# A nanobody against coenzyme PQQ synthesis protein D

The binder covered a surface of coenzyme PQQ synthesis protein D, from Ignavibacteria, that ran from a loop rich in hydrophobic residues, along an exposed strand, to a pocket between helices. Every structure and effect described here was computed rather than measured.

Target sequence: MFKKNKNLSEVNYLELTPIRNYNHIEEEKNKVSVLVPRFTNKFLVKYLVPRLKSPDIKVKLDKFGSAAWLKADGNKNVQLICDELLSEFGEEINPVVERVTKFYTQLYQYQFISFKELKERK

Starting nanobody: QVQLQESGGGLVQAGGSLRLSCAASGTDYIFLRMGWYRQAPGKERELVASITLLGSTDYADSVKGRFTISRDNAKNTVYLQMNSLKPEDTAVYYCAVTLVLTIDPRARFDYWGQGTQVTVSS

The two are predicted to dock like this:
Amino acid sequence: MFKKNKNLSEVNYLELTPIRNYNHIEEEKNKVSVLVPRFTNKFLVKYLVPRLKSPDIKVKLDKFGSAAWLKADGNKNVQLICDELLSEFGEEINPVVERVTKFYTQLYQYQFISFKELKERK
Amino acid sequence: QVQLQESGGGLVQAGGSLRLSCAASGTDYIFLRMGWYRQAPGKERELVASITLLGSTDYADSVKGRFTISRDNAKNTVYLQMNSLKPEDTAVYYCAVTLVLTIDPRARFDYWGQGTQVTVSS
């Protein structure tokens, strides 16, 4: 688990390779929502869903979050993702390393992503 | 389309307690962060407390130890228990929610309630 390596530095974090655990849909240009199948995520199982029409719980991402989500394809480390996001959005996304690492940490805690380097502990 | 229904405000003596409630509805998306802001006459609106879907909380320094935020994910309802009330707590209290998981922790809330008055007499 990621937490048993809590002594990792931001430099070590930048070498991790994030990979999405769920599909998404495009809501509008450059914005996506993560689709979490009902009762598959321990943090979302308590969420009230009897009024939902969809078999999936939708988690909406903003413009920058959507871009970061899409780049978490299992082929790029966090440093490369930050570089690409900075190139794409310029100063609007700064400080990009701090923001992206906090965002991916949040996604990891929700189990929306994995890091390839950590999954091999199974 | 998001609807926020606030309740629980009123007039109370200093040292007393109130419990605010806010029921959120009108969407198939998860309410990721729910919270309370307040605005006293002539002052800027300030964050009082917020809570994430996972239960992580944030409080203004002025209310720590006196106020408790909680949420019922089954009912999409956020609560603010306000104890040991002081005249400086007098304000209009606004429920706020976001459906969006964002990189920017300061870009916070998409939908706001109409506000409920809390008046603490000395």
């Amino acid at each position: 688990m990621f937490k048993k390596n809590k002594n990792l530095s931001e430099v070590n974090y930048l070498e991790l390779t994030p990979i999405r655990n769920y599909n998404h849909i495009e809501e509008e240009k450059n914005k996506v929502s993560v689709l979490v199948p009902r009762f598959t995520n321990k943090f979302l199982v308590k969420y009230l869903v009897p009024r939902l029409k969809s078999p999936d719980i939708k988690v909406k991402l903003d413009k920058f979050g959507s871009a970061a989500w899409l780049k978490a394809d299992g082929n790029k480390n966090v440093q490369l993702i930050c570089d690409e996001l900075l190139s794409e959005f310029g100063e609007e996304i700064n400080p990009v390393v701090e923001r992206v690492t906090k965002f991916y940490t949040q996604l990891y805690q929700y189990q929306f992503i994995s890091f390839k380097e950590l999954k091999e502990r199974k | 389309q998001v609807q926020l229904q606030e309740s629980g405000g009123g007039l109370v003596q200093a040292g007393g307690s109130l419990r605010l409630s806010c029921a959120a509805s009108g969407t198939d998306y998860i309410f990721l962060r729910m919270g309370w802001y307040r605005q006293a006459p002539g002052k800027e609106r300030e964050l009082v407390a917020s809570i994430t879907l996972l239960g992580s909380t944030d409080y203004a320094d002025s209310v720590k130890g006196r106020f408790t935020i909680s949420r019922d994910n089954a009912k999409n309802t956020v609560y603010l228990q306000m104890n040991s009330l002081k005249p400086e707590d007098t304000a209009v209290y606004y429920c706020a929610v976001t459906l969006v998981l964002t990189i920017d922790p300061r870009a916070r809330f998409d939908y706001w309630g109409q506000g409920t008055q809390v008046t603490v007499s000395s």

Residues are numbered sequentially along each chain, not by an antibody scheme. All edits were in the binder, and each mutant was made from and compared with the baseline, the best design up to that point.

## CDR1 at the loop and strand

Ile30Lys, in CDR1, was predicted to bind far more weakly. Ile30 had rested against the target's Leu44, Tyr47 and Ile57, with a backbone hydrogen bond to Lys58, whereas the mutant could not be placed reliably. This greasy patch probably offered nothing to compensate a partly buried charge.

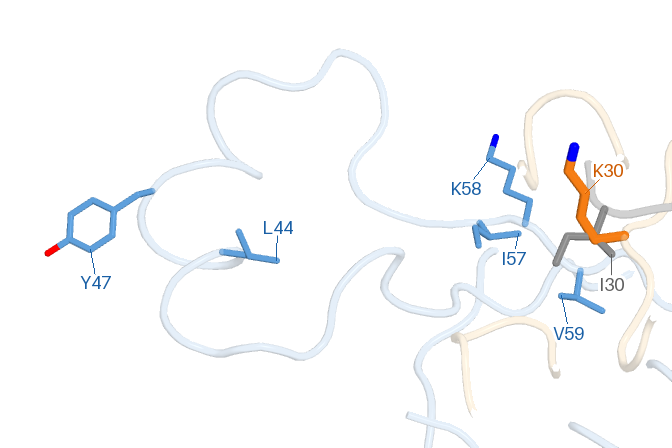
Ile30Lys near the target's Leu44, Tyr47 and Ile57, with the old side chain gray, the new one orange and target residues blue. Each close-up shows one of several predicted models, with close polar atoms joined by dashes; the text follows the consensus of the predictions, so the two can differ.

Phe31Val made a better predicted binder and became the baseline. Both residues hydrogen-bonded to the target's Tyr47 through the backbone. Elsewhere, the binder's Ile30 replaced Leu32 against the target's Val59, and its Pro105 reached the target's Arg99. The smaller side chain may have helped indirectly, by letting CDR1 settle differently.

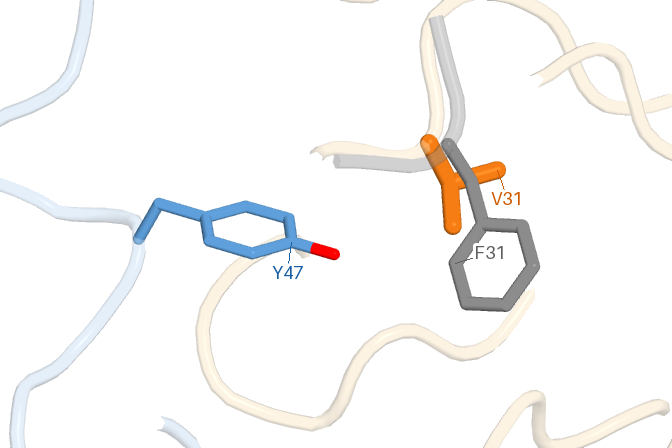
Phe31Val beside the target's Tyr47.

Ile30Ala with Thr102Ser, in CDR3, left predicted binding about the same, so neither was kept. Alanine gave up the packing on the target's Leu44, Tyr47, Ile57 and Val59 but retained the backbone bond to Lys58. Serine still hydrogen-bonded to the target's Asp62, without threonine's packing. The preserved hydrogen bonds may have mattered more than the lost bulk.

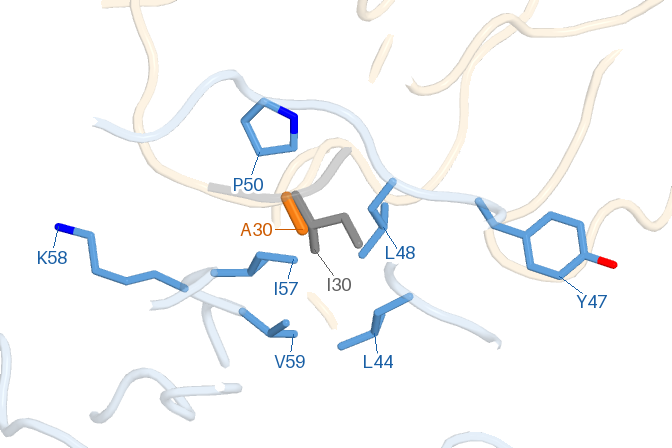
Ile30Ala among the target's Leu44, Tyr47, Ile57 and Val59.

Tyr29Trp with Ile30Thr was computed to be highly unfavorable. The binder's Tyr29 had hydrogen-bonded to the target's Glu27 and lain against Lys58 and Lys60; the mutant had no dependable binding position. Tryptophan lacks tyrosine's hydroxyl, and threonine brought a polar group to the hydrophobic patch, so either could have been responsible.

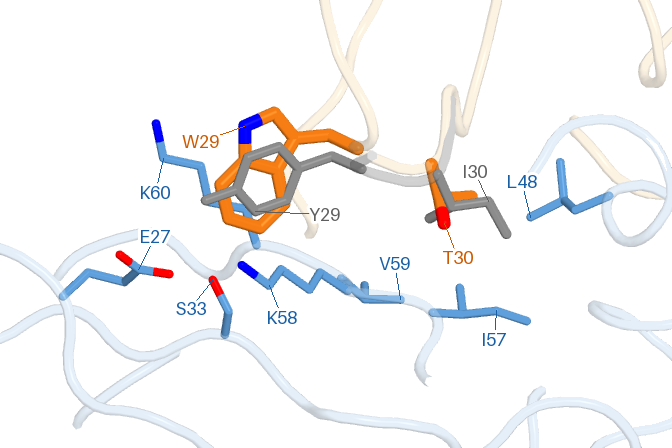
Tyr29Trp and Ile30Thr with the target's Glu27, Ile57, Lys58 and Lys60.

## The middle of the strand

Leu32Ile in CDR1 and Leu99Val in CDR3 were together predicted to improve binding, and both were carried forward. Leu32 had made no consistent contact, and isoleucine only grazed the target's Val59. The binder's position 99 brushed the target's Lys60 before and after, while its Leu101 lost a backbone bond to Asp62. These contacts did not explain the gain, though β-branched residues might have steadied the loops.

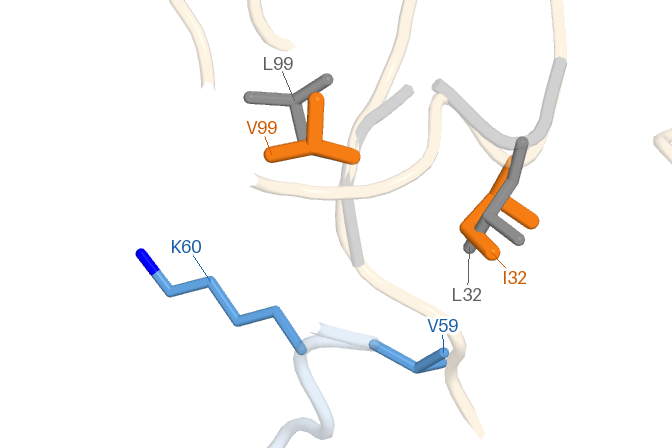
Leu99Val and Leu32Ile near the target's Val59 and Lys60.

The CDR3 mutant carrying Leu101Tyr and Asp104Lys was a much poorer predicted binder, and no reliable complex emerged. Leu101 had nestled against the target's Val59, Leu61 and Phe103 while bonding to the Lys60 backbone. Asp104 had lightly touched the target's Asp62 and Arg99. Tyrosine may have been too large, or lysine may have been repelled by the arginine.

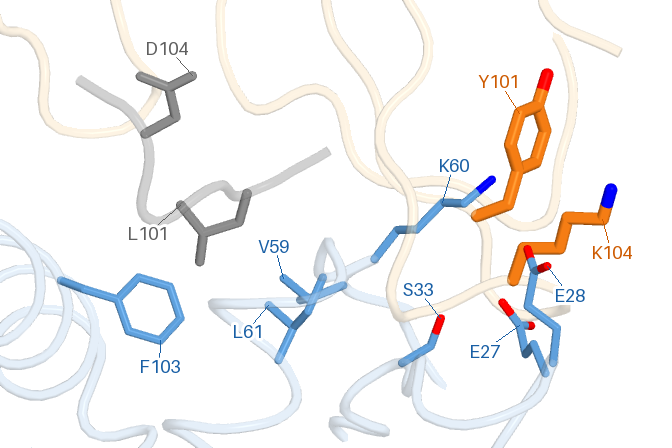
Leu101Tyr and Asp104Lys, laid onto the earlier design's pose, with the target's Val59, Lys60, Leu61 and Phe103.

## The aromatic patch and the helical pocket

With Leu54Trp in CDR2 and Thr102Pro in CDR3, the nanobody was predicted to bind more tightly, and this mutant became the baseline. Leu54 had contacted only the target's Tyr110, whereas tryptophan spread across Phe43, Leu44, Tyr110 and Phe112, a surface suited to a broad ring. Proline lost threonine's hydrogen bond to the target's Asp62, but the binder's Ile103 gained a backbone bond to that residue, and its Asp104 formed a salt bridge with the target's Arg99. Wider packing, a stiffer CDR3 or both could have accounted for the gain.

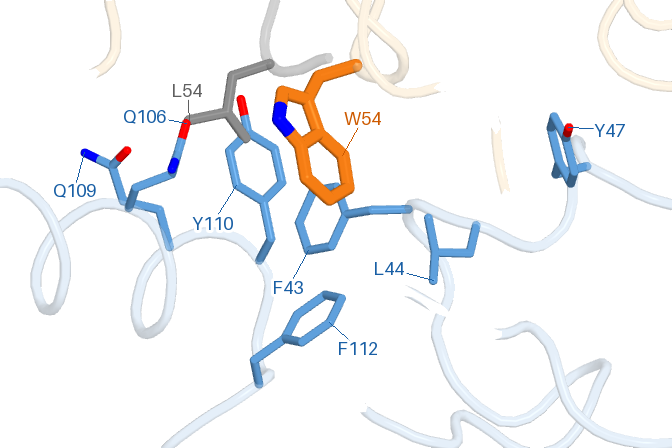
Leu54Trp against the target's Phe43, Leu44, Tyr110 and Phe112.

Ile103Trp, in CDR3, was computed to be roughly neutral and was not adopted. Isoleucine had packed against the target's Phe64, Arg99 and Phe103. Tryptophan added Gly65, Ala68, Ile93 and Val100 of the target and kept the backbone bond to Asp62. However, the binder's Leu101 lost contact with the target's Phe103, which may have offset the fuller pocket.

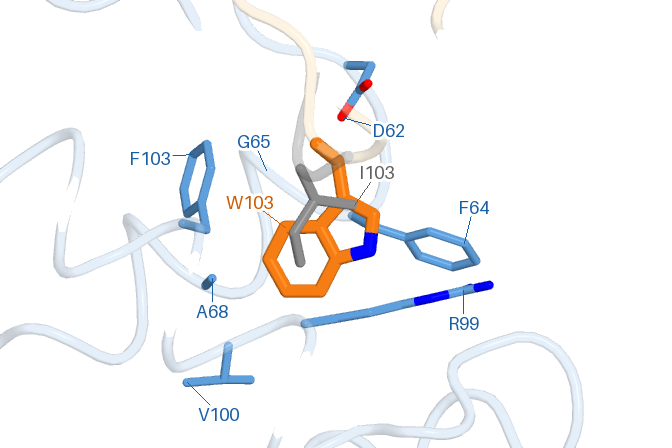
Ile103Trp among the target's Phe64, Gly65, Ala68, Arg99, Val100 and Phe103.

## CDR3 and CDR1 along the strand

Val99Lys was predicted to impair binding. Like valine, this CDR3 lysine barely reached the target's Lys60, but the binder's Ile30 lost its backbone bond to Lys58. A positive charge near the target's lysines may have disturbed the pairing along the strand.

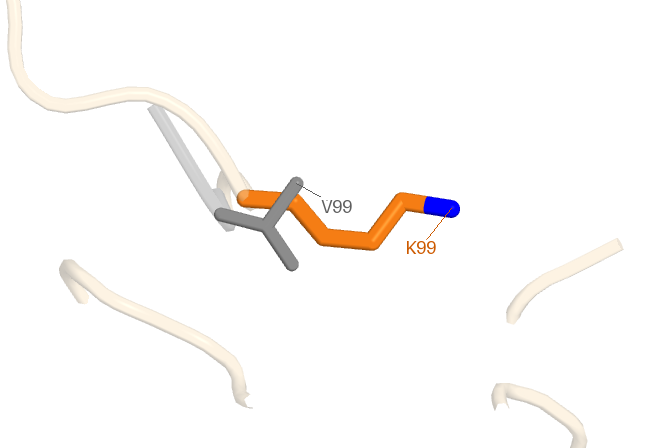
Val99Lys, with no target residue close enough to be drawn.

Val100Thr with Ile103Leu made no appreciable difference to predicted binding, and the baseline stood. Threonine stayed against the target's Asp62 but exchanged Lys60 for Leu61. Leucine kept isoleucine's contacts and added the target's Gly65 and Val100. The binder's Asp104 gained a backbone bond to Asp62, while its Ile30, Leu53 and Leu101 each lost some packing. Gains and losses apparently balanced.

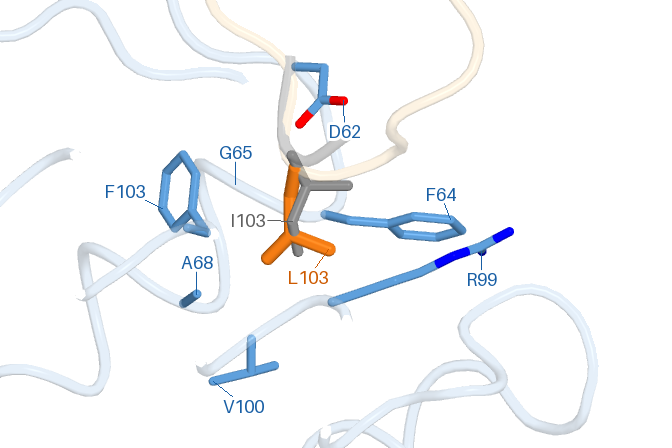
Ile103Leu with the target's Asp62, Phe64, Gly65, Val100 and Phe103.

The Ile30Trp mutant was predicted to bind worse. Tryptophan kept the target's Ile57 and the backbone bond to Lys58, but traded Tyr47 and Val59 for Leu48. The binder's Leu53 also came away from Tyr47, suggesting that the large ring disrupted the fit around that target residue.

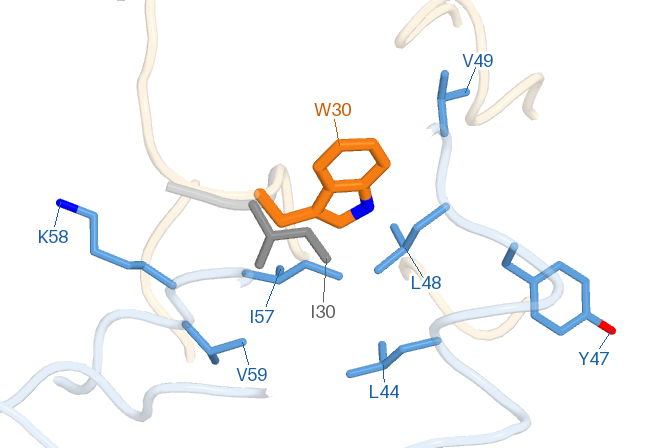
Ile30Trp near the target's Tyr47, Leu48, Ile57 and Val59.

Pairing Thr98Gly with Ile103Leu left predicted binding essentially unchanged, and neither edit was retained. Position 98, in CDR3, had no lasting target contact as either residue. Leucine again added the target's Gly65 and Val100, and the binder's Leu101 again lost the target's Phe103. As with tryptophan, extra contact in this pocket seemed to come at a neighbor's expense.

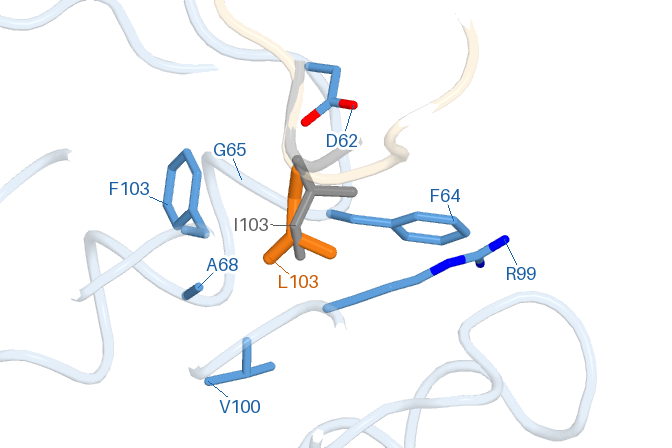
Ile103Leu beside the target's Phe64, Gly65, Arg99, Val100 and Phe103.

Leu101Arg alone was predicted to impair binding severely. In the baseline, leucine sat against the target's Val59, Leu61 and Phe103, with backbone bonds to Lys60 and Asp62. With arginine, the binder could not be positioned with confidence. A long, charged side chain was probably incompatible with this hydrophobic site.

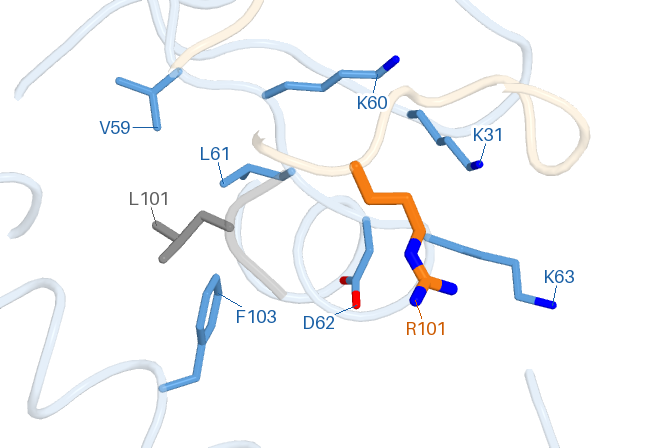
Leu101Arg, laid onto the earlier design's pose, near the target's Val59, Lys60, Leu61, Asp62 and Phe103.

Ile30Tyr was computed to be unfavorable. Tyrosine held on to the target's Ile57 and the Lys58 backbone bond but lost Tyr47 and Val59. The binder's Leu53 and framework Asn73 lost Tyr47 too. Since tryptophan had behaved similarly and alanine had been tolerated in a paired edit, excess bulk was a likely cause.

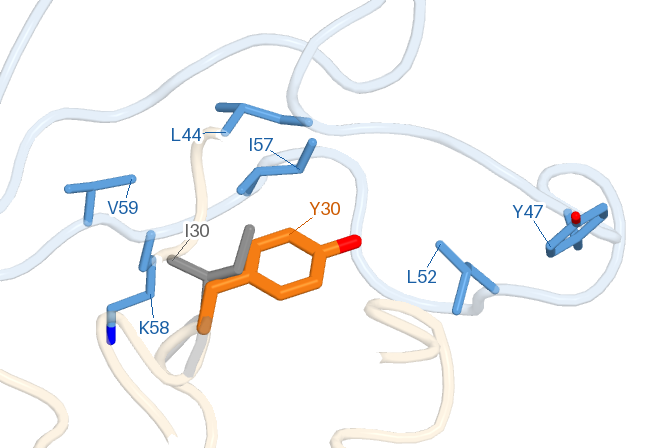
Ile30Tyr with the target's Tyr47, Ile57, Lys58 and Val59.

Leu101Asp combined with Ile103Leu was predicted to bind much more weakly, with no trustworthy arrangement of the complex. Aspartate put a charge where Leu101 had met the target's Val59, Leu61 and Phe103. It was the likelier cause, because leucine in the neighboring Phe64 pocket had been tolerated in other mutants.

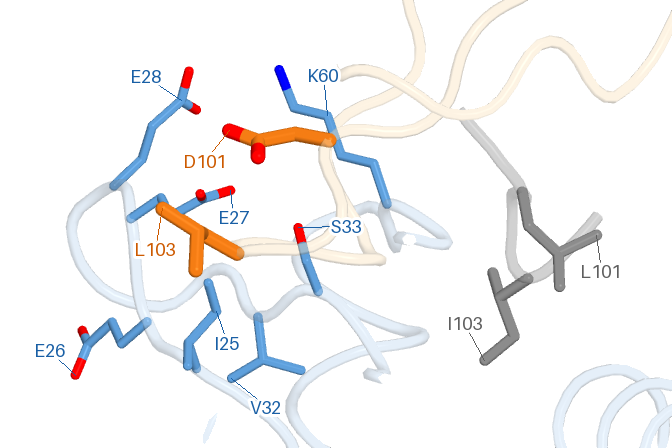
Ile103Leu and Leu101Asp, laid onto the earlier design's pose, with the target's Glu27, Ser33 and Lys60.

## The whole interface

The best design carried Phe31Val, Leu32Ile, Leu54Trp, Leu99Val and Thr102Pro. It was predicted to bind far better than the starting nanobody, with moderate confidence in the modelled interface.

Final nanobody: QVQLQESGGGLVQAGGSLRLSCAASGTDYIVIRMGWYRQAPGKERELVASITLWGSTDYADSVKGRFTISRDNAKNTVYLQMNSLKPEDTAVYYCAVTVVLPIDPRARFDYWGQGTQVTVSS

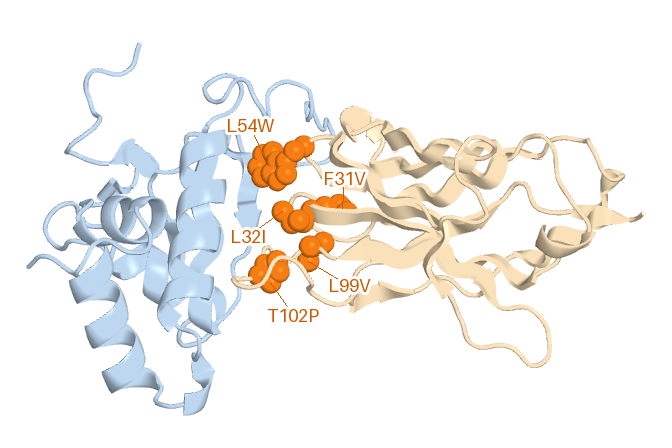
The final complex, with the target pale blue, the binder pale orange and side chains that differ from the start as orange spheres.

The predictions favored a binder that made backbone bonds to the target's Lys58, Lys60 and Asp62, with hydrophobic side chains alongside. Binder position 101 called for leucine against the target's Val59, Leu61 and Phe103, and position 30 for a modest nonpolar residue near Tyr47 and Ile57. Position 103 accepted hydrophobic residues of varied size, with no gain from extra bulk.

The favored design also had valine at binder position 31, tryptophan at 54 over the target's aromatic patch and proline at 102, the latter two tested only together. It retained Tyr29 facing the target's Glu27 and Asp104 facing the target's Arg99, though neither was edited alone. The predictions argued against lysine or large rings at binder position 30, lysine at 99, and charge of either sign or, less certainly, tyrosine at 101.